The target is a RinA family phage transcriptional activator from Succiniclasticum.

Target sequence: MGAVELLKQAYYIDVRIDNKLEQMEALNALATKATTTFGNEPVSGTRDVHKREETICKIVDLQNEINADIDSLVDLKRELRKTIESIPNVDYRTVLELRYLNFRKWEEIAVTMGYRLRNVHYIHDKAIEYLDGEKE

Starting minibinder sequence: DRVLRIIPLFQKLGNVALEIILDGKSLAIVMAMLQGGEIVAKATDEDNKEIAKSTVKDSKELYDFLRKVVELLKERGVEVDSVEYPKNISLN

Predicted structure:
Amino acid sequence: MGAVELLKQAYYIDVRIDNKLEQMEALNALATKATTTFGNEPVSGTRDVHKREETICKIVDLQNEINADIDSLVDLKRELRKTIESIPNVDYRTVLELRYLNFRKWEEIAVTMGYRLRNVHYIHDKAIEYLDGEKE
Amino acid sequence: DRVLRIIPLFQKLGNVALEIILDGKSLAIVMAMLQGGEIVAKATDEDNKEIAKSTVKDSKELYDFLRKVVELLKERGVEVDSVEYPKNISLN
């Protein structure tokens, strides 16, 4: 696996967390809607309780998944920082930190570093070459 | 000029992860996550051992917790000239 694919793993987990947070918002809305929807028939009380319990269980399960993904993301970012800090070149470290730990867009990185966008891409390519060269 | 930096690794919808760094090395992770309607802040060292744990109600209490973690690190022998706290950490 090349250095770029390894560095992108943190971003993939970050996106997965976003998706689960959106699911959580939908489940919370469903739990509220189910309460207001089932207020018209006294005979259906048992079904209402069952459906609410299912939604709550899904919320708990999803919350556990989110917490586990956050733990994984933090562990991975810590490992990526160790890898990046092993790089002697300051510009290489800075581009990789901004891009792969902080998820900044290339244009934002250029502004932050005071470089032209083309130079940021050049520095990035060199940083990746360095990391690939250290891997067998 | 040994500056201890506390930087965000993750901040979304009441969940925050911060990294405490000195000289480019990670000394600790601080996690503040929702658990059962409250926010639990926990700090762990580089060996994943708990340094401190507390509930926090808002960003002000999170910063108070961070100050406590910094003091505990100093008691463990971390020499620091100054601390850079993160700006705009929101728990909501």

All structures and binding outcomes here are computed predictions, not measurements.

Does a candidate carrying Glu19Arg and Asp45Arg bind better than the starting design? No, it is predicted to bind far more poorly, so the starting design remains the current lead. Binder Glu19, on the second strand, forms a salt bridge with target Arg81, while loop residue Asp45 has no stable contact. The candidate cannot be placed reliably on the target. Repulsion between the new Arg19 and target Arg81 is plausible, but either edit could contribute.

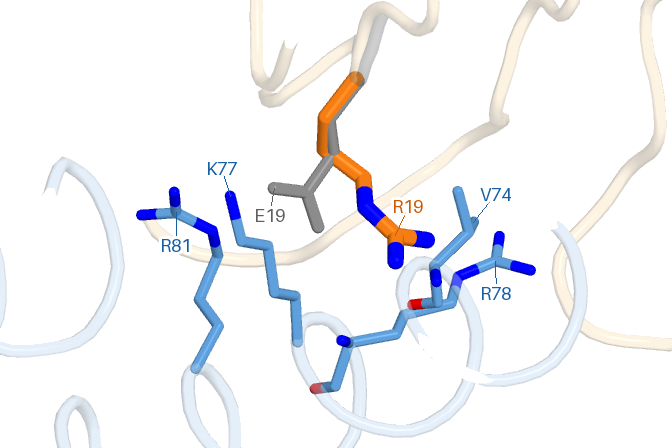
Glu19Arg is overlaid on the earlier pose, with the old side chain gray, the new one orange, and target Val74, Lys77, Arg78 and Arg81 blue. Each close-up shows one of several predicted models, with close polar atoms joined by dashes; the text goes by what most predictions agree on, which may be fewer bonds.

Should Ser26Val be avoided? Yes, predicted binding drops. On the binder's third strand, Ser26 hydrogen-bonds to target Arg78. Valine lacks the hydroxyl and only grazes target Arg81, which also loses its contact with binder Ile21. Together these changes suggest that a branched, nonpolar side chain fits poorly here.

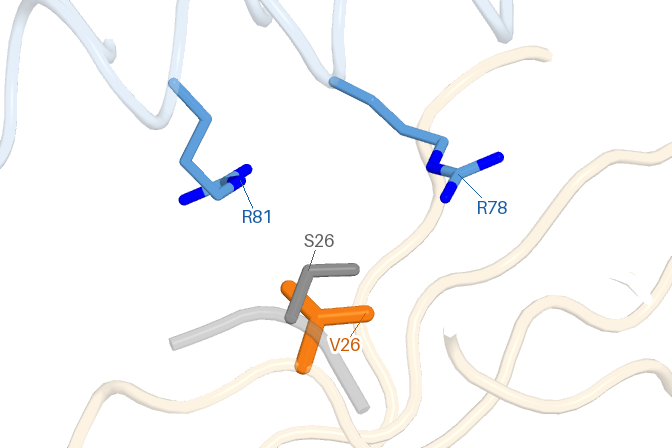
Ser26Val is shown with target Arg78 and Arg81.

Would you expect Gly24Tyr with Asp45Gln to destabilise the complex? Yes, it is predicted to be much less stable. Both binder positions lie in loops: Gly24 brushes target Arg81 and Glu85, and Asp45 has no lasting partner. The candidate has no dependable pose, so its contacts offer no explanation. The loop may need glycine's flexibility, though the two edits are not separated.

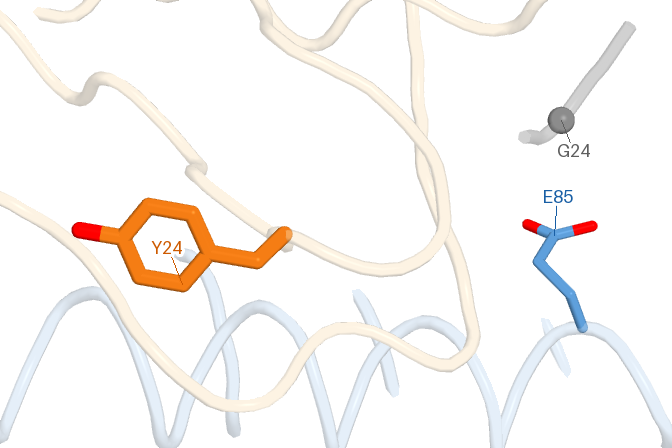
Gly24Tyr is overlaid on the earlier pose, with target Glu85.

What happens to binding when the binder carries Leu13Arg and Met33Leu? Predicted binding improves, and this candidate becomes the current lead. In a binder loop, Arg13 keeps leucine's contact with target Leu21 and adds a salt bridge to target Glu25. On the third strand, Leu33 rests against target Asn67 and Ile70, as methionine does. The new charge pair or leucine's less flexible side chain could help; this comparison alone cannot say which.

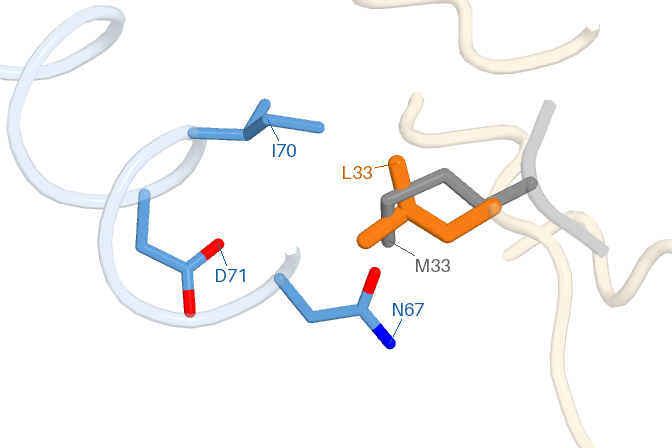
Met33Leu is shown with target Asn67, Ile70 and Asp71.

Is the Phe10Met candidate a better binder than the current lead? No, they are predicted to be on par, and Phe10 stays. This first-strand residue lies against target Ile17, Ile70 and Leu73. Methionine keeps the latter two contacts while binder Lys12 picks up target Ile17, so the hydrophobic patch apparently remains adequately covered.

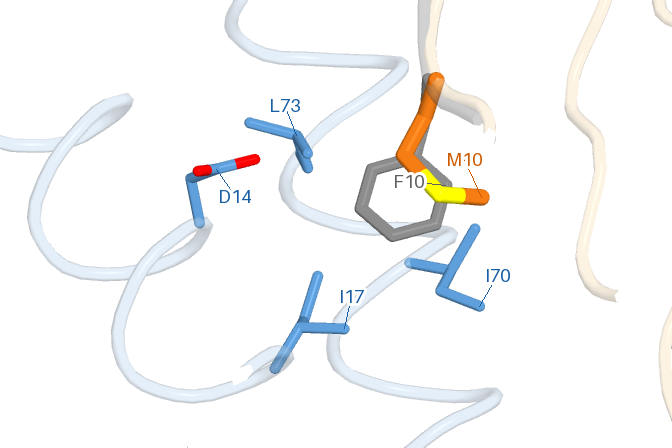
Phe10Met is shown with target Asp14, Ile17, Ile70 and Leu73.

Should Arg13Leu be avoided? Not necessarily; it is neutral in the prediction, and the current lead keeps Arg13. Restoring leucine removes the salt bridge to target Glu25 but preserves contact with target Leu21. Because this candidate differs from the starting design only by Met33Leu, that edit probably accounts for most of the earlier gain.

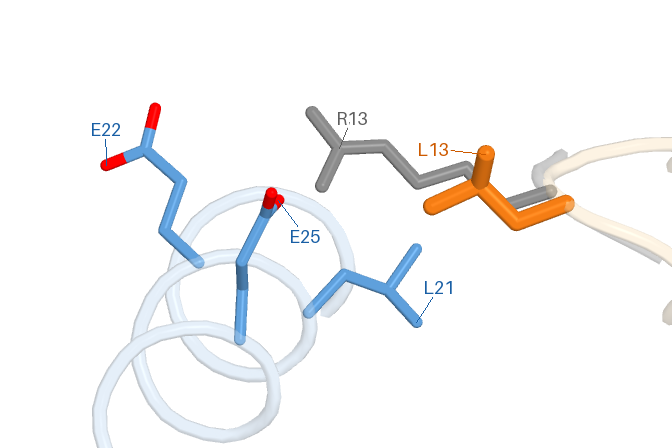
Arg13Leu is shown with target Leu21, Glu22 and Glu25.

Would you expect Lys12Met to destabilise the complex? No, computed stability stays about the same, and Lys12 is retained. From the binder's first strand, lysine forms salt bridges with target Asp14 and Asp18. Methionine instead nestles against those residues and target Ile17 and Leu21. Binder Arg13 gains a salt bridge to target Asp18, while binder Asn15 and Leu33 lose contact with target Ile70 and Asn67, respectively. The gains and losses seem to cancel.

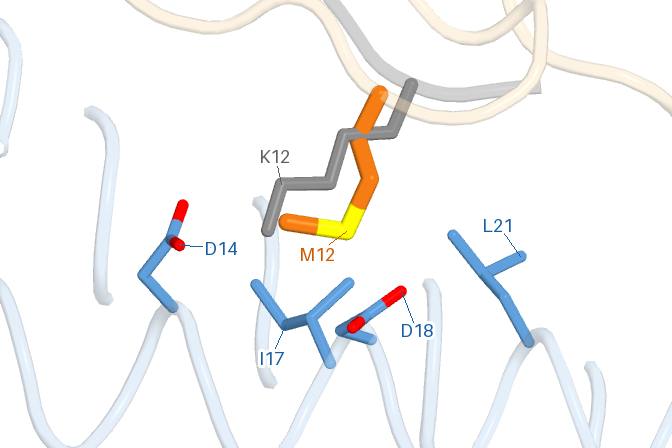
Lys12Met is shown with target Asp14, Ile17, Asp18 and Leu21.

What happens to binding with Lys12Arg? It is predicted to stay level, so the edit is not carried forward. Arginine preserves the positive charge, the salt bridges to target Asp14 and Asp18, and the contact with target Leu21, which probably makes it an equivalent substitute. Elsewhere, binder Leu34 trades a backbone hydrogen bond to target Gln63 for packing against it.

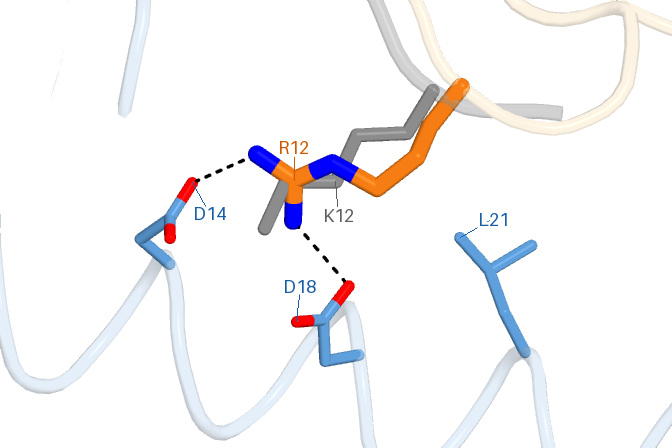
Lys12Arg is shown with target Asp14, Asp18 and Leu21.

Does Ile29Tyr make a better binder than the current lead? No, their modelled binding is similar, and the edit is set aside. On the binder's third strand, Ile29 touches target Val74 and Arg78. Tyrosine keeps only the Arg78 contact, and binder Ser26 loses its hydrogen bond to that arginine. The contacts do not show why these losses cost so little.

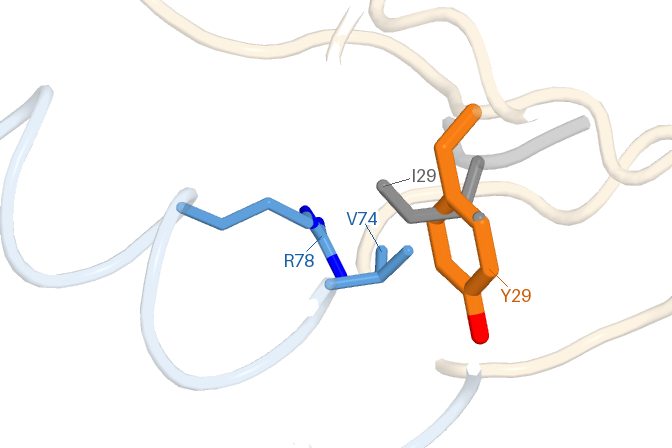
Ile29Tyr is shown with target Val74 and Arg78.

Should the pairing of Lys12Arg and Ile21Asn be avoided? Not necessarily; its predicted effect is neutral, leaving the current lead unchanged. Binder Arg12 again pairs with target Asp14 and Asp18. On the second strand, polar Asn21 gives up isoleucine's contact with target Arg81, and binder Glu19 loses a salt bridge to target Arg78. Neither lost interaction appears essential here.

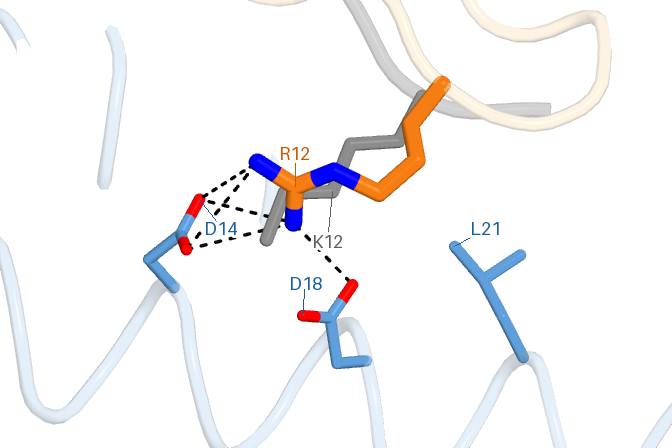
Lys12Arg appears alongside target Asp14, Asp18 and Leu21.

Would you expect Ile7Leu to destabilise the complex? No, predicted stability holds steady, and Ile7 stays. This residue on the binder's first strand only skims target Arg81, and leucine makes no persistent contact, suggesting a peripheral position. The hydrogen bond from binder Ser26 to target Arg78 again disappears without evident cost.

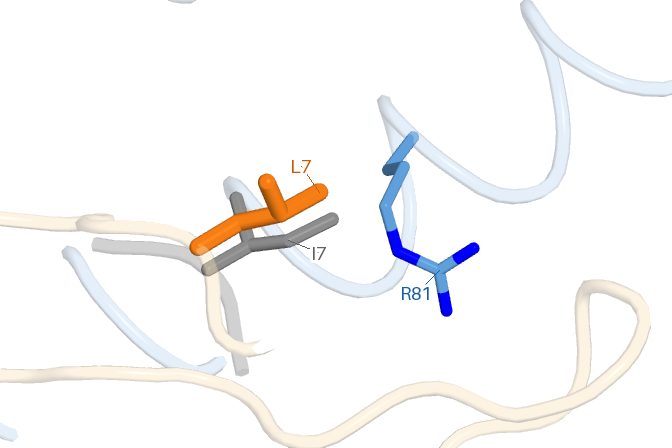
Ile7Leu is shown with target Arg81.

What happens to binding when the binder carries Ile29Ala? Predicted binding improves, and the edit joins the current lead. Alanine gives up isoleucine's contact with target Val74 but still touches target Arg78, which gains a backbone hydrogen bond with binder Ser26. Since bulky tyrosine brings no gain, a small side chain may help by letting the arginine settle against the strand.

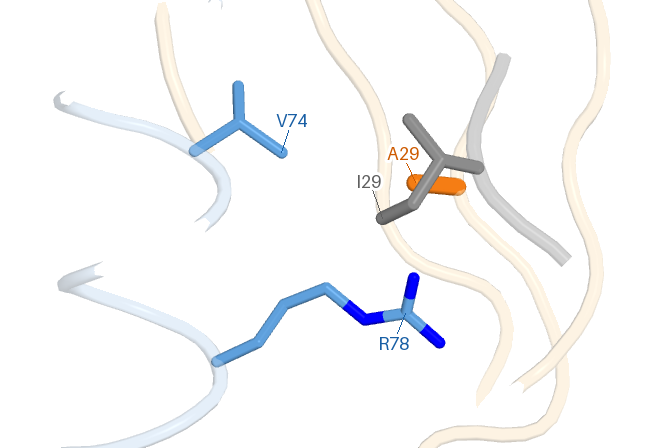
Ile29Ala is shown with target Val74 and Arg78.

Is the Glu19Trp candidate a better binder than the current lead? No, it is predicted to be far poorer. Binder Glu19 forms salt bridges with target Arg78 and Arg81. Tryptophan lies against both and against target Lys77, but cannot balance their charge. Binder Ser26 loses its backbone hydrogen bond to target Arg78, binder Ala29 loses its contact there, and binder Arg13 loses a hydrogen bond to the backbone of target Leu21. Bulk seems a poor substitute for negative charge on this basic patch.

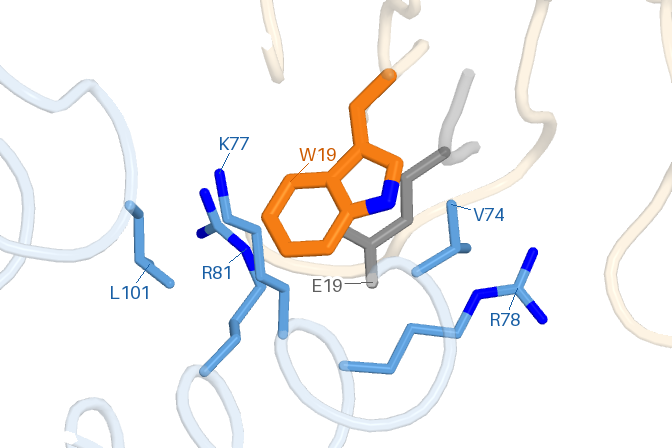
Glu19Trp is shown with target Val74, Lys77, Arg78 and Arg81.

Should Lys12Asp with Leu27Ala be avoided? Yes, predicted binding drops sharply. Binder Asp12 forfeits the salt bridges to target Asp14 and Asp18 and puts a like charge beside the latter. On the third strand, Ala27 loses leucine's faint contact with target Arg78, and hydrogen bonds involving binder Arg13, Ser26 and Leu34 also vanish. Since uncharged methionine is tolerated at position 12, repulsion is a likelier cause than the missing salt bridges, though Leu27Ala may contribute.

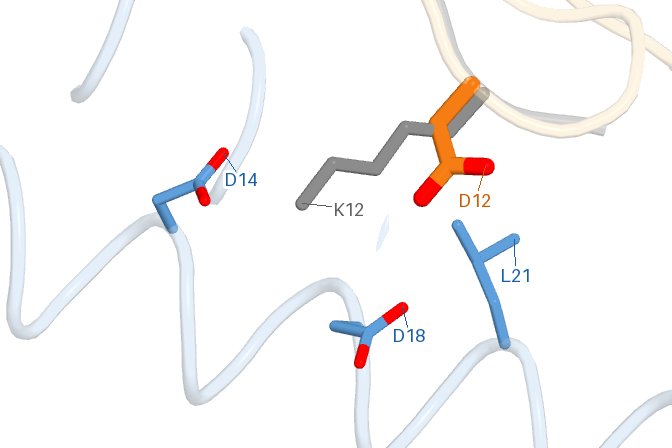
Lys12Asp is shown with target Asp14, Asp18 and Leu21.

Would you expect Arg13Gly to destabilise the complex? Yes, a large loss of stability is predicted. Binder Arg13 leans on target Leu21, hydrogen-bonds to its backbone and pairs with target Glu25; with glycine, no trustworthy pose emerges. Leucine serves about equally well in an earlier candidate, so lost packing or a floppier loop is a more plausible cause than lost charge.

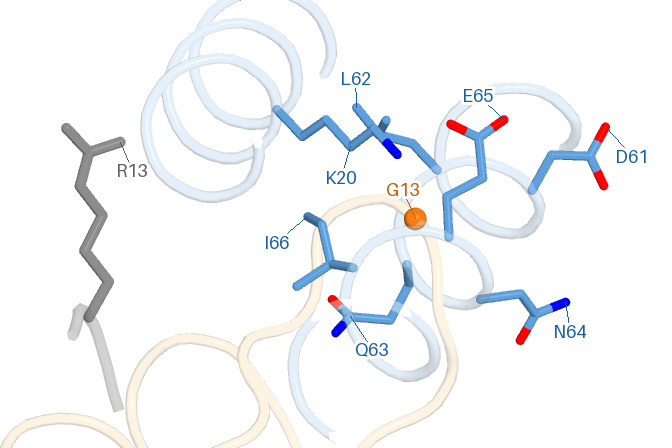
Arg13Gly is overlaid on the earlier pose, with target Lys20 and Asp61 through Ile66.

What happens to binding with Leu34Pro? It is predicted to improve, making this candidate the current lead. Like leucine, proline on the binder's third strand touches target Gln63 and makes a backbone hydrogen bond to target Asn67. Binder Asn15 gains a hydrogen bond to target Gln63. Proline's ring restricts the backbone and may hold this region in a favorable shape.

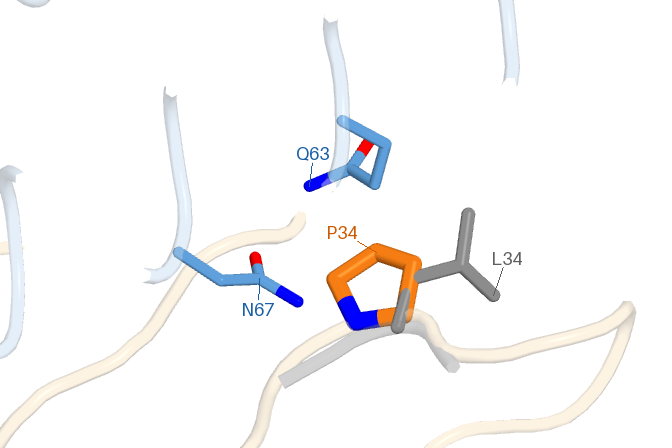
Leu34Pro is shown with target Gln63 and Asn67.

Does Ala29Pro give a better binder than the current lead? No, predicted binding is poorer, so Ala29 stays. Proline still touches target Arg78, and binder Met31 gains contact with target Ile70, but binder Ser26 and Asp45 lose their backbone hydrogen bonds to that arginine. Proline is rigid and lacks an amide hydrogen, so it may distort the strand at this position.

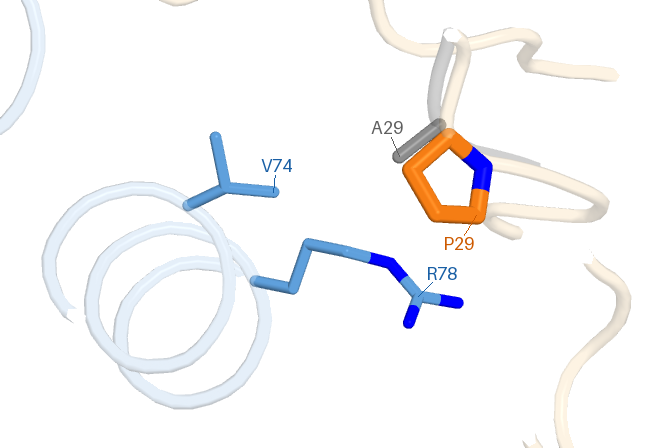
Ala29Pro is shown with target Val74 and Arg78.

The best design overall carries Leu13Arg, Ile29Ala, Met33Leu and Leu34Pro, and is predicted to bind far better than the starting design.

Final sequence: DRVLRIIPLFQKRGNVALEIILDGKSLAAVMALPQGGEIVAKATDEDNKEIAKSTVKDSKELYDFLRKVVELLKERGVEVDSVEYPKNISLN

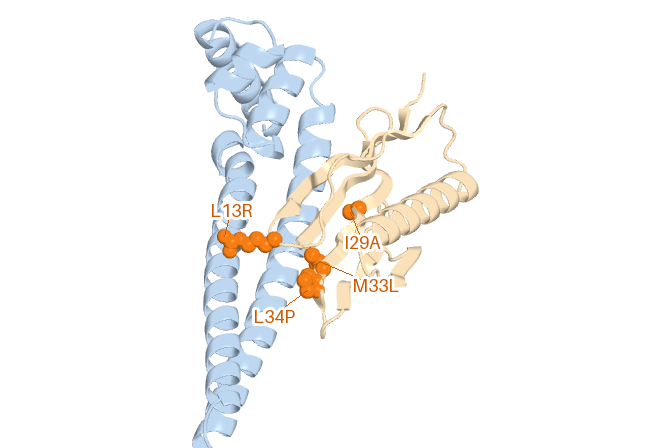
The final complex is shown with the target pale blue, the binder pale orange and the side chains that differ from the start as orange spheres.

The predictions favor a binder whose strands lay nonpolar side chains across the target's helices: binder Leu9, Phe10, Met31 and Leu33 together cover target Ile17, Ile70, Leu73 and Val74. Around this patch, they favor glutamate at binder position 19, facing target Arg81. Position 12 accepts lysine, arginine or methionine near target Asp14 and Asp18, and position 13 accepts arginine or leucine against target Leu21. Binder Ser26 and a small Ala29 suit target Arg78, while binder Pro34 and Asn15 suit target Gln63.

The predictions argue against glycine at binder position 13, tryptophan at 19, valine at 26 and proline at 29. Less certainly, since these edits appear only alongside others, they also disfavor tyrosine at 24 and charges that match the facing target surface: negative at 12 and positive at 19.